Mutating an antibody Fv against a BolA-like protein

The target is a BolA-like protein from Filarioidea.

Target sequence: MNVTLQKKLEMALKPTHLSVEDFSDGCGLKFRLVIVSDSFDNKTTLASHRLVYDVLKEEMQAIHALEIKTYTPEKWNAIDESEKTKTVY

Starting Fv, numbered sequentially along each chain: VH: EVQLVESGGGLVQPGGSLRLSCAASGFTFGEDEMHWVRQAPGKGLEWVASIMPKYSFKSYADSVKGRFTISADTSKNTAYLQMNSLRAEDTAVYYCARGGEPKDPKAKENDGEFHYWGQGTLVTVSS VL: DIQMTQSPSSLSASVGDRVTITCRASQSINNHLAWYQQKPGKAPKLLIYSASSLQSGVPSRFSGSRSGTDFTLTISSLQPEDFATYYCQQEDDLPFTFGQGTKVEIK

Structure prediction before any mutation:
């Protein structure tokens, strides 16, 4: 699943940074995504999240929870370094 | 004509629970985001939670995370807010709100603004 | 979280006055800002979305503008029905956050 998410997101969004964290538990598959892409230019967070969900439409059938952080490269580069270490978390 | 009607508010003791309902009409439920926004008496607006039913997406303000659960029943065209472990600071008028028109292309690119609001339902958490 | 600093907290004005309300975002939010009007006992009503786009049915005396992280709501000629509380809201990122509000009162 992790490799599948990574490959689909890389193909569709061409991110400059991508992190896929598996935090699954007894309730099912759970993932945290950090995605930095020009595909999010001028989009709100909800619009950016829709784009990600549309890319992962088939995989969402099996995923119990998906936590997403989306950034443009400009916004990502403006973030304080302590904030970046938290999102890798 | 889009309409949102909240219900389920009332008086409850601290530590208690309530379930709010938001009945929607005038659009096809399931593609749109739904939100809960609250306003304490004499205070400003605070976003509480959001849901996109199509994607099973849910998000919560830190102040309610772990205590409140947003959900939707598309067959009943209704969103819900289950509120557990209520505190005095949860006292507010609770509004449900919806993003832009289903036919509006800009609404899909500018999600996060609230085009339609219900009338609100008052929740009072008091000893 | 993105903080929205709204000013002034209140103002008094007469019918016909030009009224300006400002919000400042704690970080870049592009044009992802909405303005709402709320009258006592009523739900908020959307006036402006995407910083400067007028919502359908809103009178043209309302306008919004952006300069960097500073946003302005302008009422070009205040009408009796415009006495209300106004809120800005950033629509860029979760959690969605509002300014503390500006109450516009009759002078």

All structures and outcomes here come from computational prediction, not from laboratory measurement.

The first mutant changes E to N at VH position 33, in CDR-H1, where the glutamate forms a salt bridge with R50 on a target helix. Introducing this mutation raises predicted affinity. The asparagine only brushes target L46 and R50, so the contacts do not explain the gain, though a small neutral side chain may be easier to bury here. This mutant becomes the parent sequence.

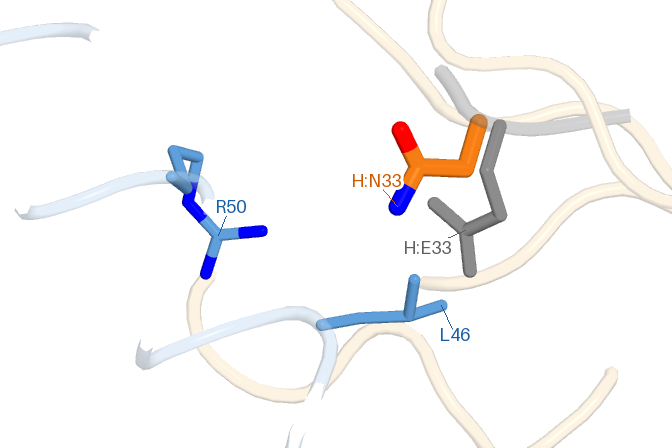
VH E to N at position 33 beside target L46 and R50, with the old side chain gray, the new one orange and the target's residues blue. These views use one predicted model apiece and draw its polar contacts as dashes; a bond that most other predictions lack is treated as absent in the text.

Next comes Y to V at VH position 55, in CDR-H2. The tyrosine lies against target R50, Y53 and D54 and hydrogen bonds to D54. This variant shows a loss in computed affinity. Valine keeps only target Y53, probably because it lacks the ring's reach and has no hydroxyl. A new hydrogen bond from VL N30 to target N42 does not compensate, and the parent sequence stays.

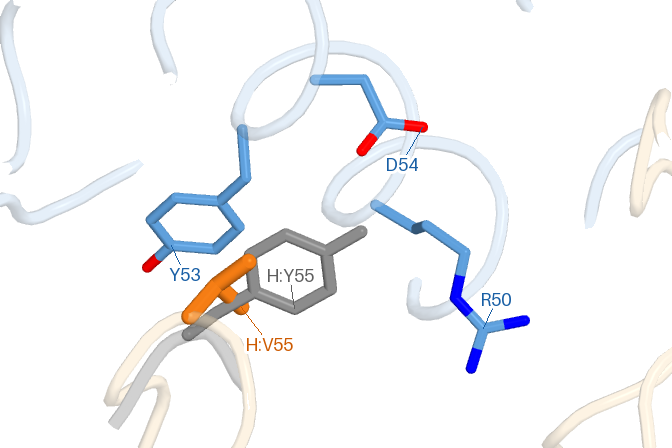
VH Y to V at position 55, with target R50, Y53 and D54.

At VH position 111, in CDR-H3, D becomes W. The aspartate touches target L46 and pairs with the charge of R50. The predicted result is a setback. Tryptophan rests against target R50 but gives up the salt bridge and the L46 contact, and its bulk may suit this spot poorly. The aspartate stays.

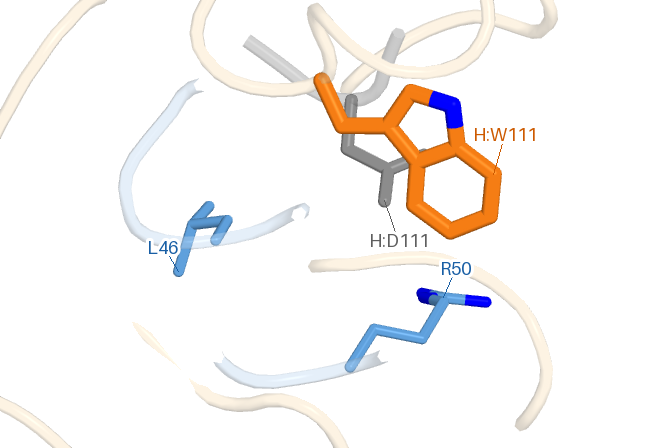
VH D to W at position 111, with target L46 and R50.

The next mutant combines Y to K at VH position 55 with D to F at VL position 92, in CDR-L3. The tyrosine meets target R50, Y53 and D54, while the aspartate has backbone hydrogen bonds with target T45 and a salt bridge to K75. Introducing the pair sharply lowers predicted affinity. No reliable bound arrangement emerges, so neither mutation can be singled out, and both are dropped.

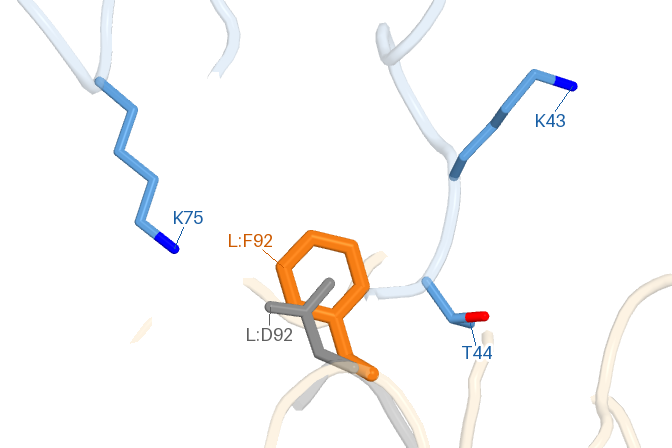
VL D to F at position 92, with target K43, T44 and K75.

Now Y becomes G at VH position 55, removing the ring that lies along the target helix and bonds to its D54. The modelled outcome is a loss in affinity. Glycine only grazes target Y53, M60 and L66, although VL L94 gains contact with target T45. As with valine, the likely cost is the missing ring and hydroxyl. The tyrosine stays.

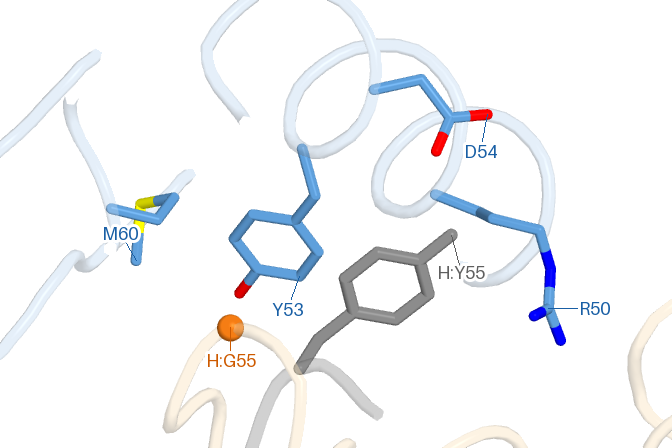
VH Y to G at position 55, with target R50, Y53, D54 and M60.

Y to F at VH position 55 comes with L to G at VL position 94. The tyrosine's hydroxyl can serve the bond to target D54, and the leucine lightly touches target L46. In sum, the prediction is a large setback, and the complex cannot be modelled with confidence. Losing the hydroxyl could matter, but so could a more flexible CDR-L3. Neither mutation is kept.

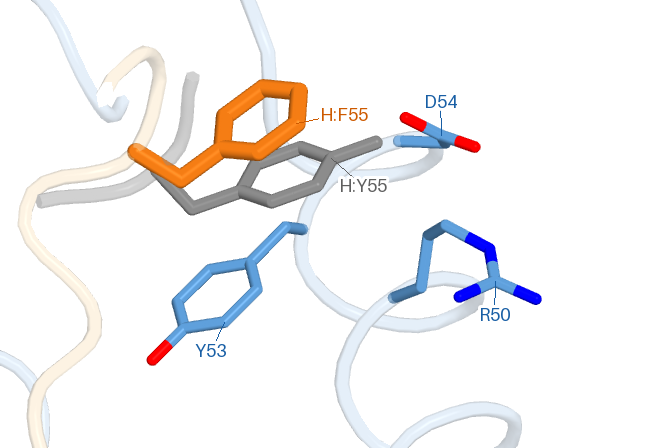
VH Y to F at position 55, laid onto the parent sequence's pose, with target R50, Y53 and D54.

Another mutant pairs Y to H at VH position 55 with D to F at VL position 93. The old residues hydrogen bond to target D54 and T45, respectively. Introducing these mutations greatly lowers computed affinity and leaves the placement of the Fv uncertain. Histidine is shorter than tyrosine and phenylalanine's side chain cannot hydrogen bond, so either site may be responsible. The parent sequence is unchanged.

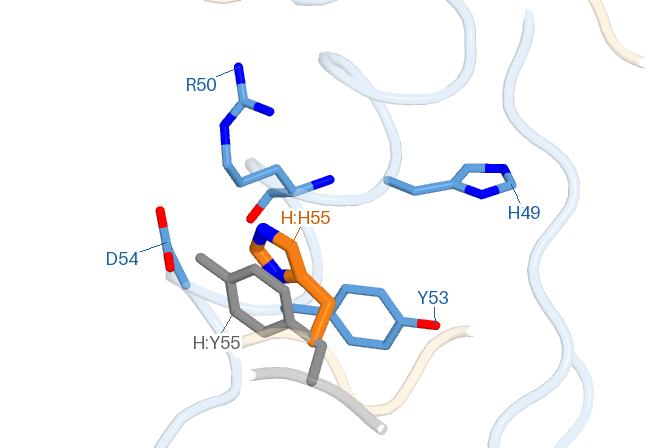
VH Y to H at position 55, laid onto the parent sequence's pose, with target H49, R50, Y53 and D54.

Y to K at VH position 55 returns, now with D to Y at VL position 92. These residues again start from contacts with the target helix around D54 and with target T45 and K75. The variant shows a large loss in predicted affinity, with no trustworthy pose. Lysine might be unwelcome near target R50, but the two mutations cannot be separated. Both are discarded.

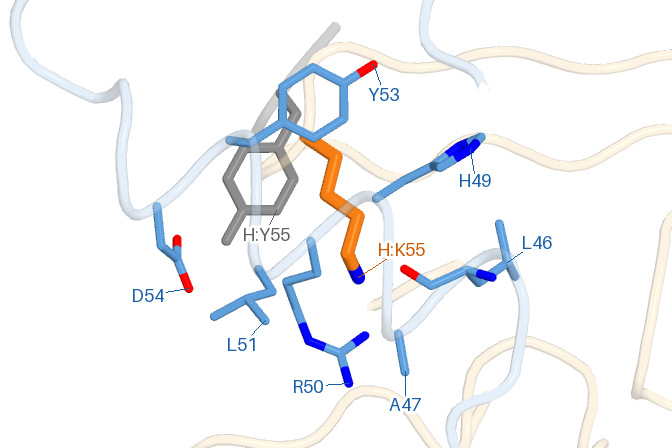
VH Y to K at position 55, laid onto the parent sequence's pose, with target residues including R50, Y53 and D54.

Two VH mutations follow, F to G at position 57 and D to P at position 111. The phenylalanine sits against target L46 and Y53, and the aspartate meets target L46 and R50. The computed verdict is an improvement. Glycine just skims target Y53 and proline makes no lasting contact, but VH N33 and the backbone of VH E31 now hydrogen bond to target R50, and VH M52 reaches target H49. Meanwhile VL H32 loses target N42 and K43. The loops may be settling into a better fit, though neither mutation can take the credit alone. Both enter the parent sequence.

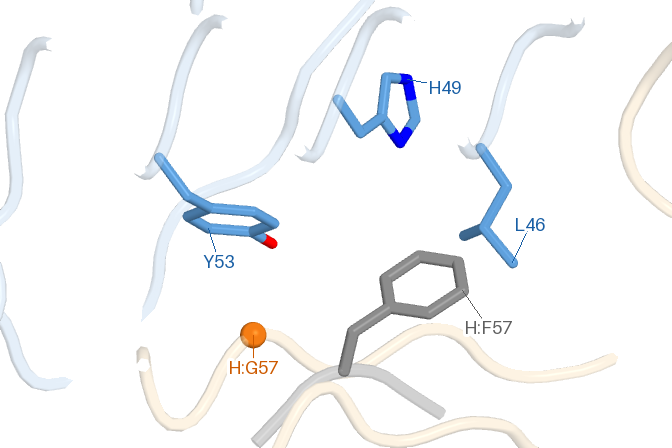
VH F to G at position 57, with target L46, H49 and Y53.

In VL, D to N at position 92 is combined with F to Y at position 96. The aspartate bonds to target T45 through its backbone, and the phenylalanine rests on target L46. Introducing the two lowers predicted affinity by a wide margin. These contacts all survive and so do not explain the loss. An added hydroxyl beside a leucine, or the missing charge, could be costly. Neither is kept.

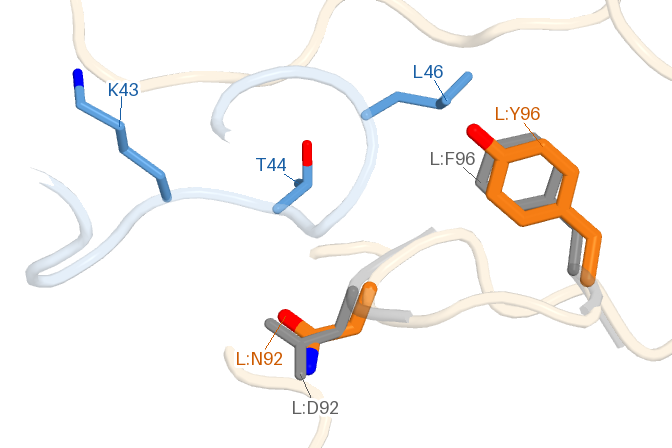
VL D to N at position 92 and F to Y at position 96, with target K43, T44 and L46.

At VL position 91, E becomes Y. The glutamate makes only slight contact with T44, in a target loop. This variant gives a gain in modelled affinity. The tyrosine settles against target T44, probably supplying useful surface where the acid offered little, even though VH N33 loses its bond to target R50. The mutation joins the parent sequence.

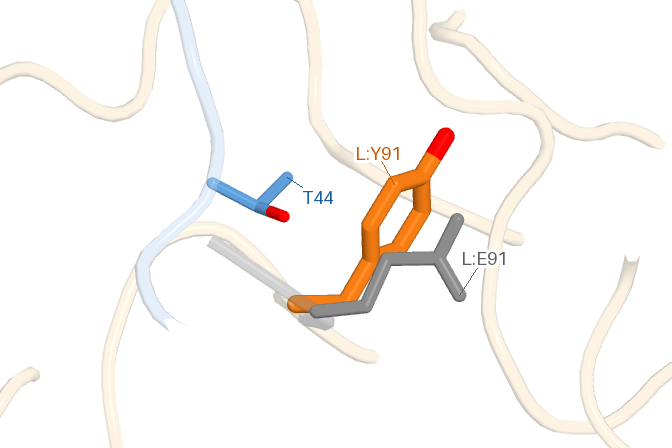
VL E to Y at position 91, with target T44.

F becomes W at VL position 96, where the ring contacts target L46. The predicted outcome is a large setback. Tryptophan still touches that leucine, and VH N33 regains its bond to target R50, so the contacts offer no explanation. Together with the earlier tyrosine mutant, this suggests little tolerance for a larger or more polar ring. The phenylalanine stays.

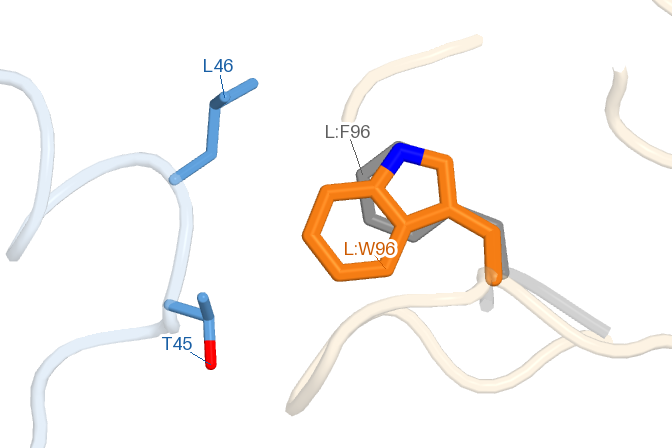
VL F to W at position 96, with target T45 and L46.

Next, P becomes E at VH position 111, where the proline has no persistent target contact. Introducing glutamate leaves predicted affinity about the same. It forms a salt bridge with target R50, touches L46 and A47, and bonds to T44 through its backbone, while VH N110 loses contact with target T44. The cost of stripping water from the charge may offset the new interactions. Proline is retained.

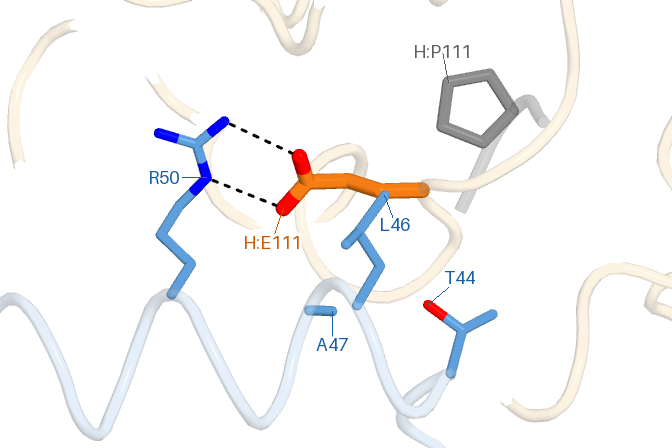
VH P to E at position 111, with the old binder laid onto the new pose and target T44, L46, A47 and R50.

The following mutant changes D to Y at VH position 32 and E to N at VH position 109. Neither acid touches the target consistently. The variant shows a gain in computed affinity. The tyrosine brushes target R50 and the asparagine brushes target A47, while VH N33 bonds to target R50 and VH Y55 lies against it. The benefit may be indirect, through loop shape or reduced charge, and cannot be assigned to either mutation. Both are carried forward.

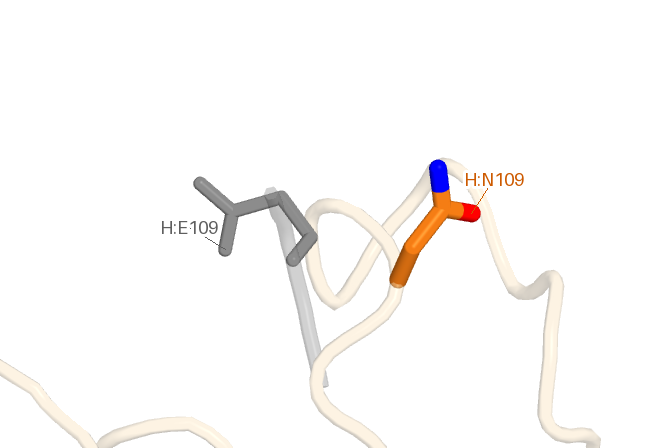
VH E to N at position 109, with no target residue close enough to be drawn.

P to E at VH position 111 is tried on this updated parent sequence, where proline still makes no steady contact. The prediction is a neutral change. Glutamate makes the same contacts as before, and VH N109 engages target K43 and T44. However, VH M52, Y55 and N110 lose contacts with target H49, R50 and N42, respectively. The gains and losses seem to cancel, and proline stays.

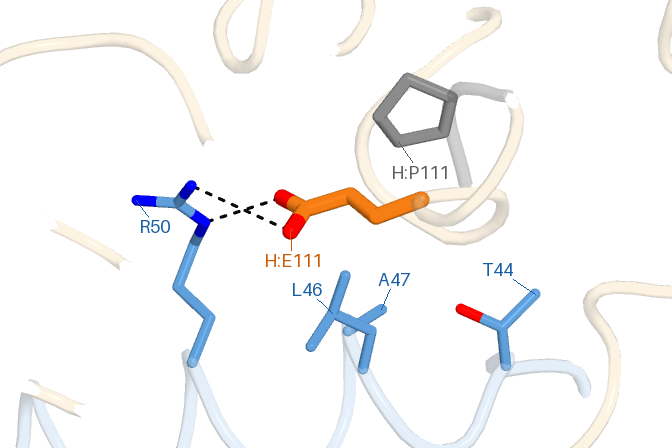
VH P to E at position 111, with the old binder laid onto the new pose and target T44, L46, A47 and R50.

In VH, Y to L at position 32 accompanies Y to F at position 55. The first tyrosine grazes target R50, while the second spans target R50, Y53, D54 and K57 and bonds to D54. Introducing both sharply lowers modelled affinity, and no dependable pose is found. The hydroxyl at VH position 55 is again a suspect, but its removal is never tested alone. Both tyrosines stay.

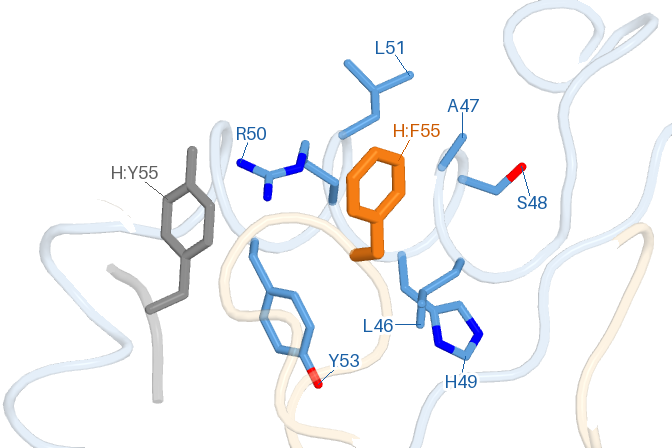
VH Y to F at position 55, laid onto the parent sequence's pose, with target residues including H49, R50 and Y53.

At VH position 52, M becomes I. The methionine lies across target L46, H49, R50 and Y53. This variant shows essentially no change in predicted affinity. Isoleucine keeps only target R50 and Y53, and VH Y55 loses target R50. A new salt bridge from VH E31 to target R50 and contact between VH N33 and target L46 may make up the difference. Methionine is kept.

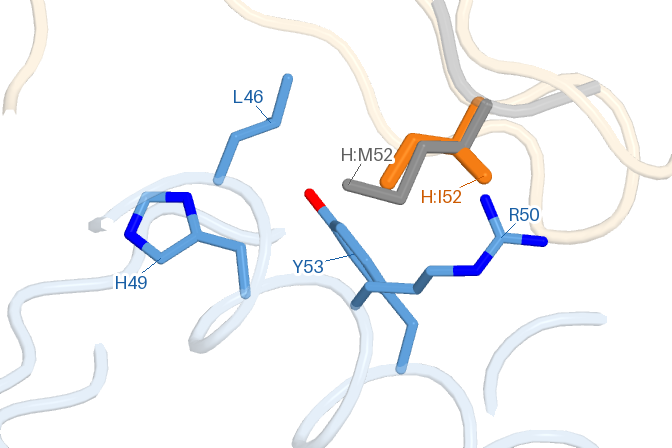
VH M to I at position 52, with target L46, H49, R50 and Y53.

P to E at VH position 111 is now paired with E to L at VH position 113. The proline lacks a stable contact, and the glutamate touches target L46. Overall, the computed change is neutral. VH E111 again pairs with target R50, but the leucine has no regular partner. VH N109 gains target K43, while VH N110 loses target N42 and K43 and VH Y55 loses target R50. This looks like another even exchange, and neither mutation is kept.

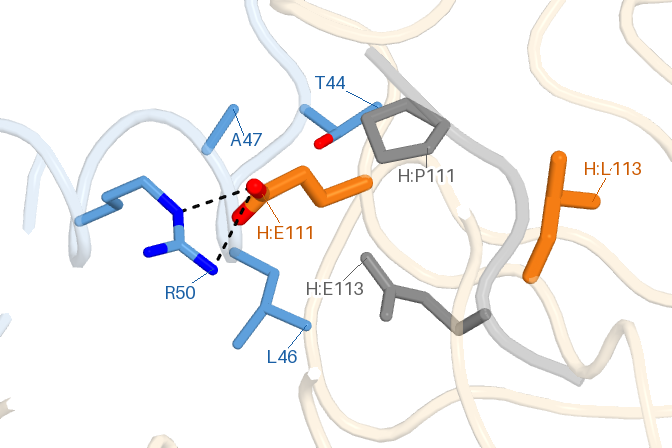
VH P to E at position 111 and E to L at position 113, with the old binder laid onto the new pose and target T44, L46, A47 and R50.

The best design is the last parent sequence, carrying VH Y32, N33, G57, N109 and P111 with VL Y91. It is predicted to bind far better than the start, with a confidently modelled interface.

Final sequence: VH: EVQLVESGGGLVQPGGSLRLSCAASGFTFGEYNMHWVRQAPGKGLEWVASIMPKYSGKSYADSVKGRFTISADTSKNTAYLQMNSLRAEDTAVYYCARGGEPKDPKAKNNPGEFHYWGQGTLVTVSS VL: DIQMTQSPSSLSASVGDRVTITCRASQSINNHLAWYQQKPGKAPKLLIYSASSLQSGVPSRFSGSRSGTDFTLTISSLQPEDFATYYCQQYDDLPFTFGQGTKVEIK

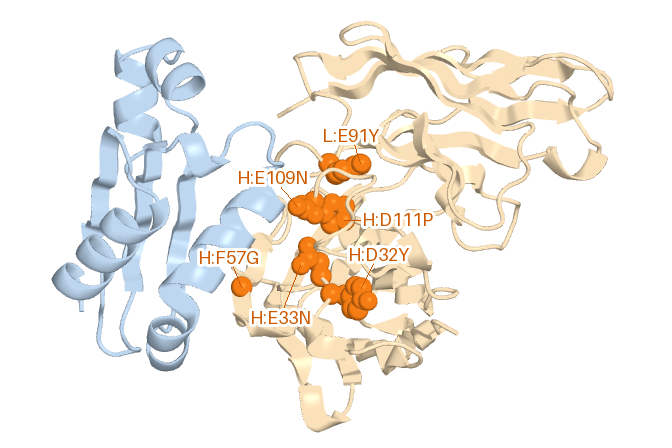
The final complex, with the target pale blue, the binder pale orange and the side chains that differ from the start as orange spheres.

The predictions favor a binder that covers the target helix from T45 to K57 and the loop just before it. Along the helix, they favor tyrosine at VH 55, with its ring against the surface and a hydrogen bond to target D54, and a hydrophobic methionine or isoleucine at VH 52. Target R50 is well served by neutral partners, VH N33 and P102. Target L46 meets VH E113 and VL position 96, where phenylalanine is preferred. Target T45 is held by VL D92, D93 and L94, which are changed only in pairs, so their individual importance is uncertain. At the target loop, tyrosine is favored at VL 91 against T44, with VL H32 and VH N110 alongside.

The predictions argue against shrinking VH Y55, enlarging VL F96 or placing tryptophan at VH 111. They also give little reward for adding an acid just to pair with target R50. Every predicted improvement replaces an acidic residue with a neutral one, although that is no general rule, since the mutants that replace VL D92 or D93 all fare much worse.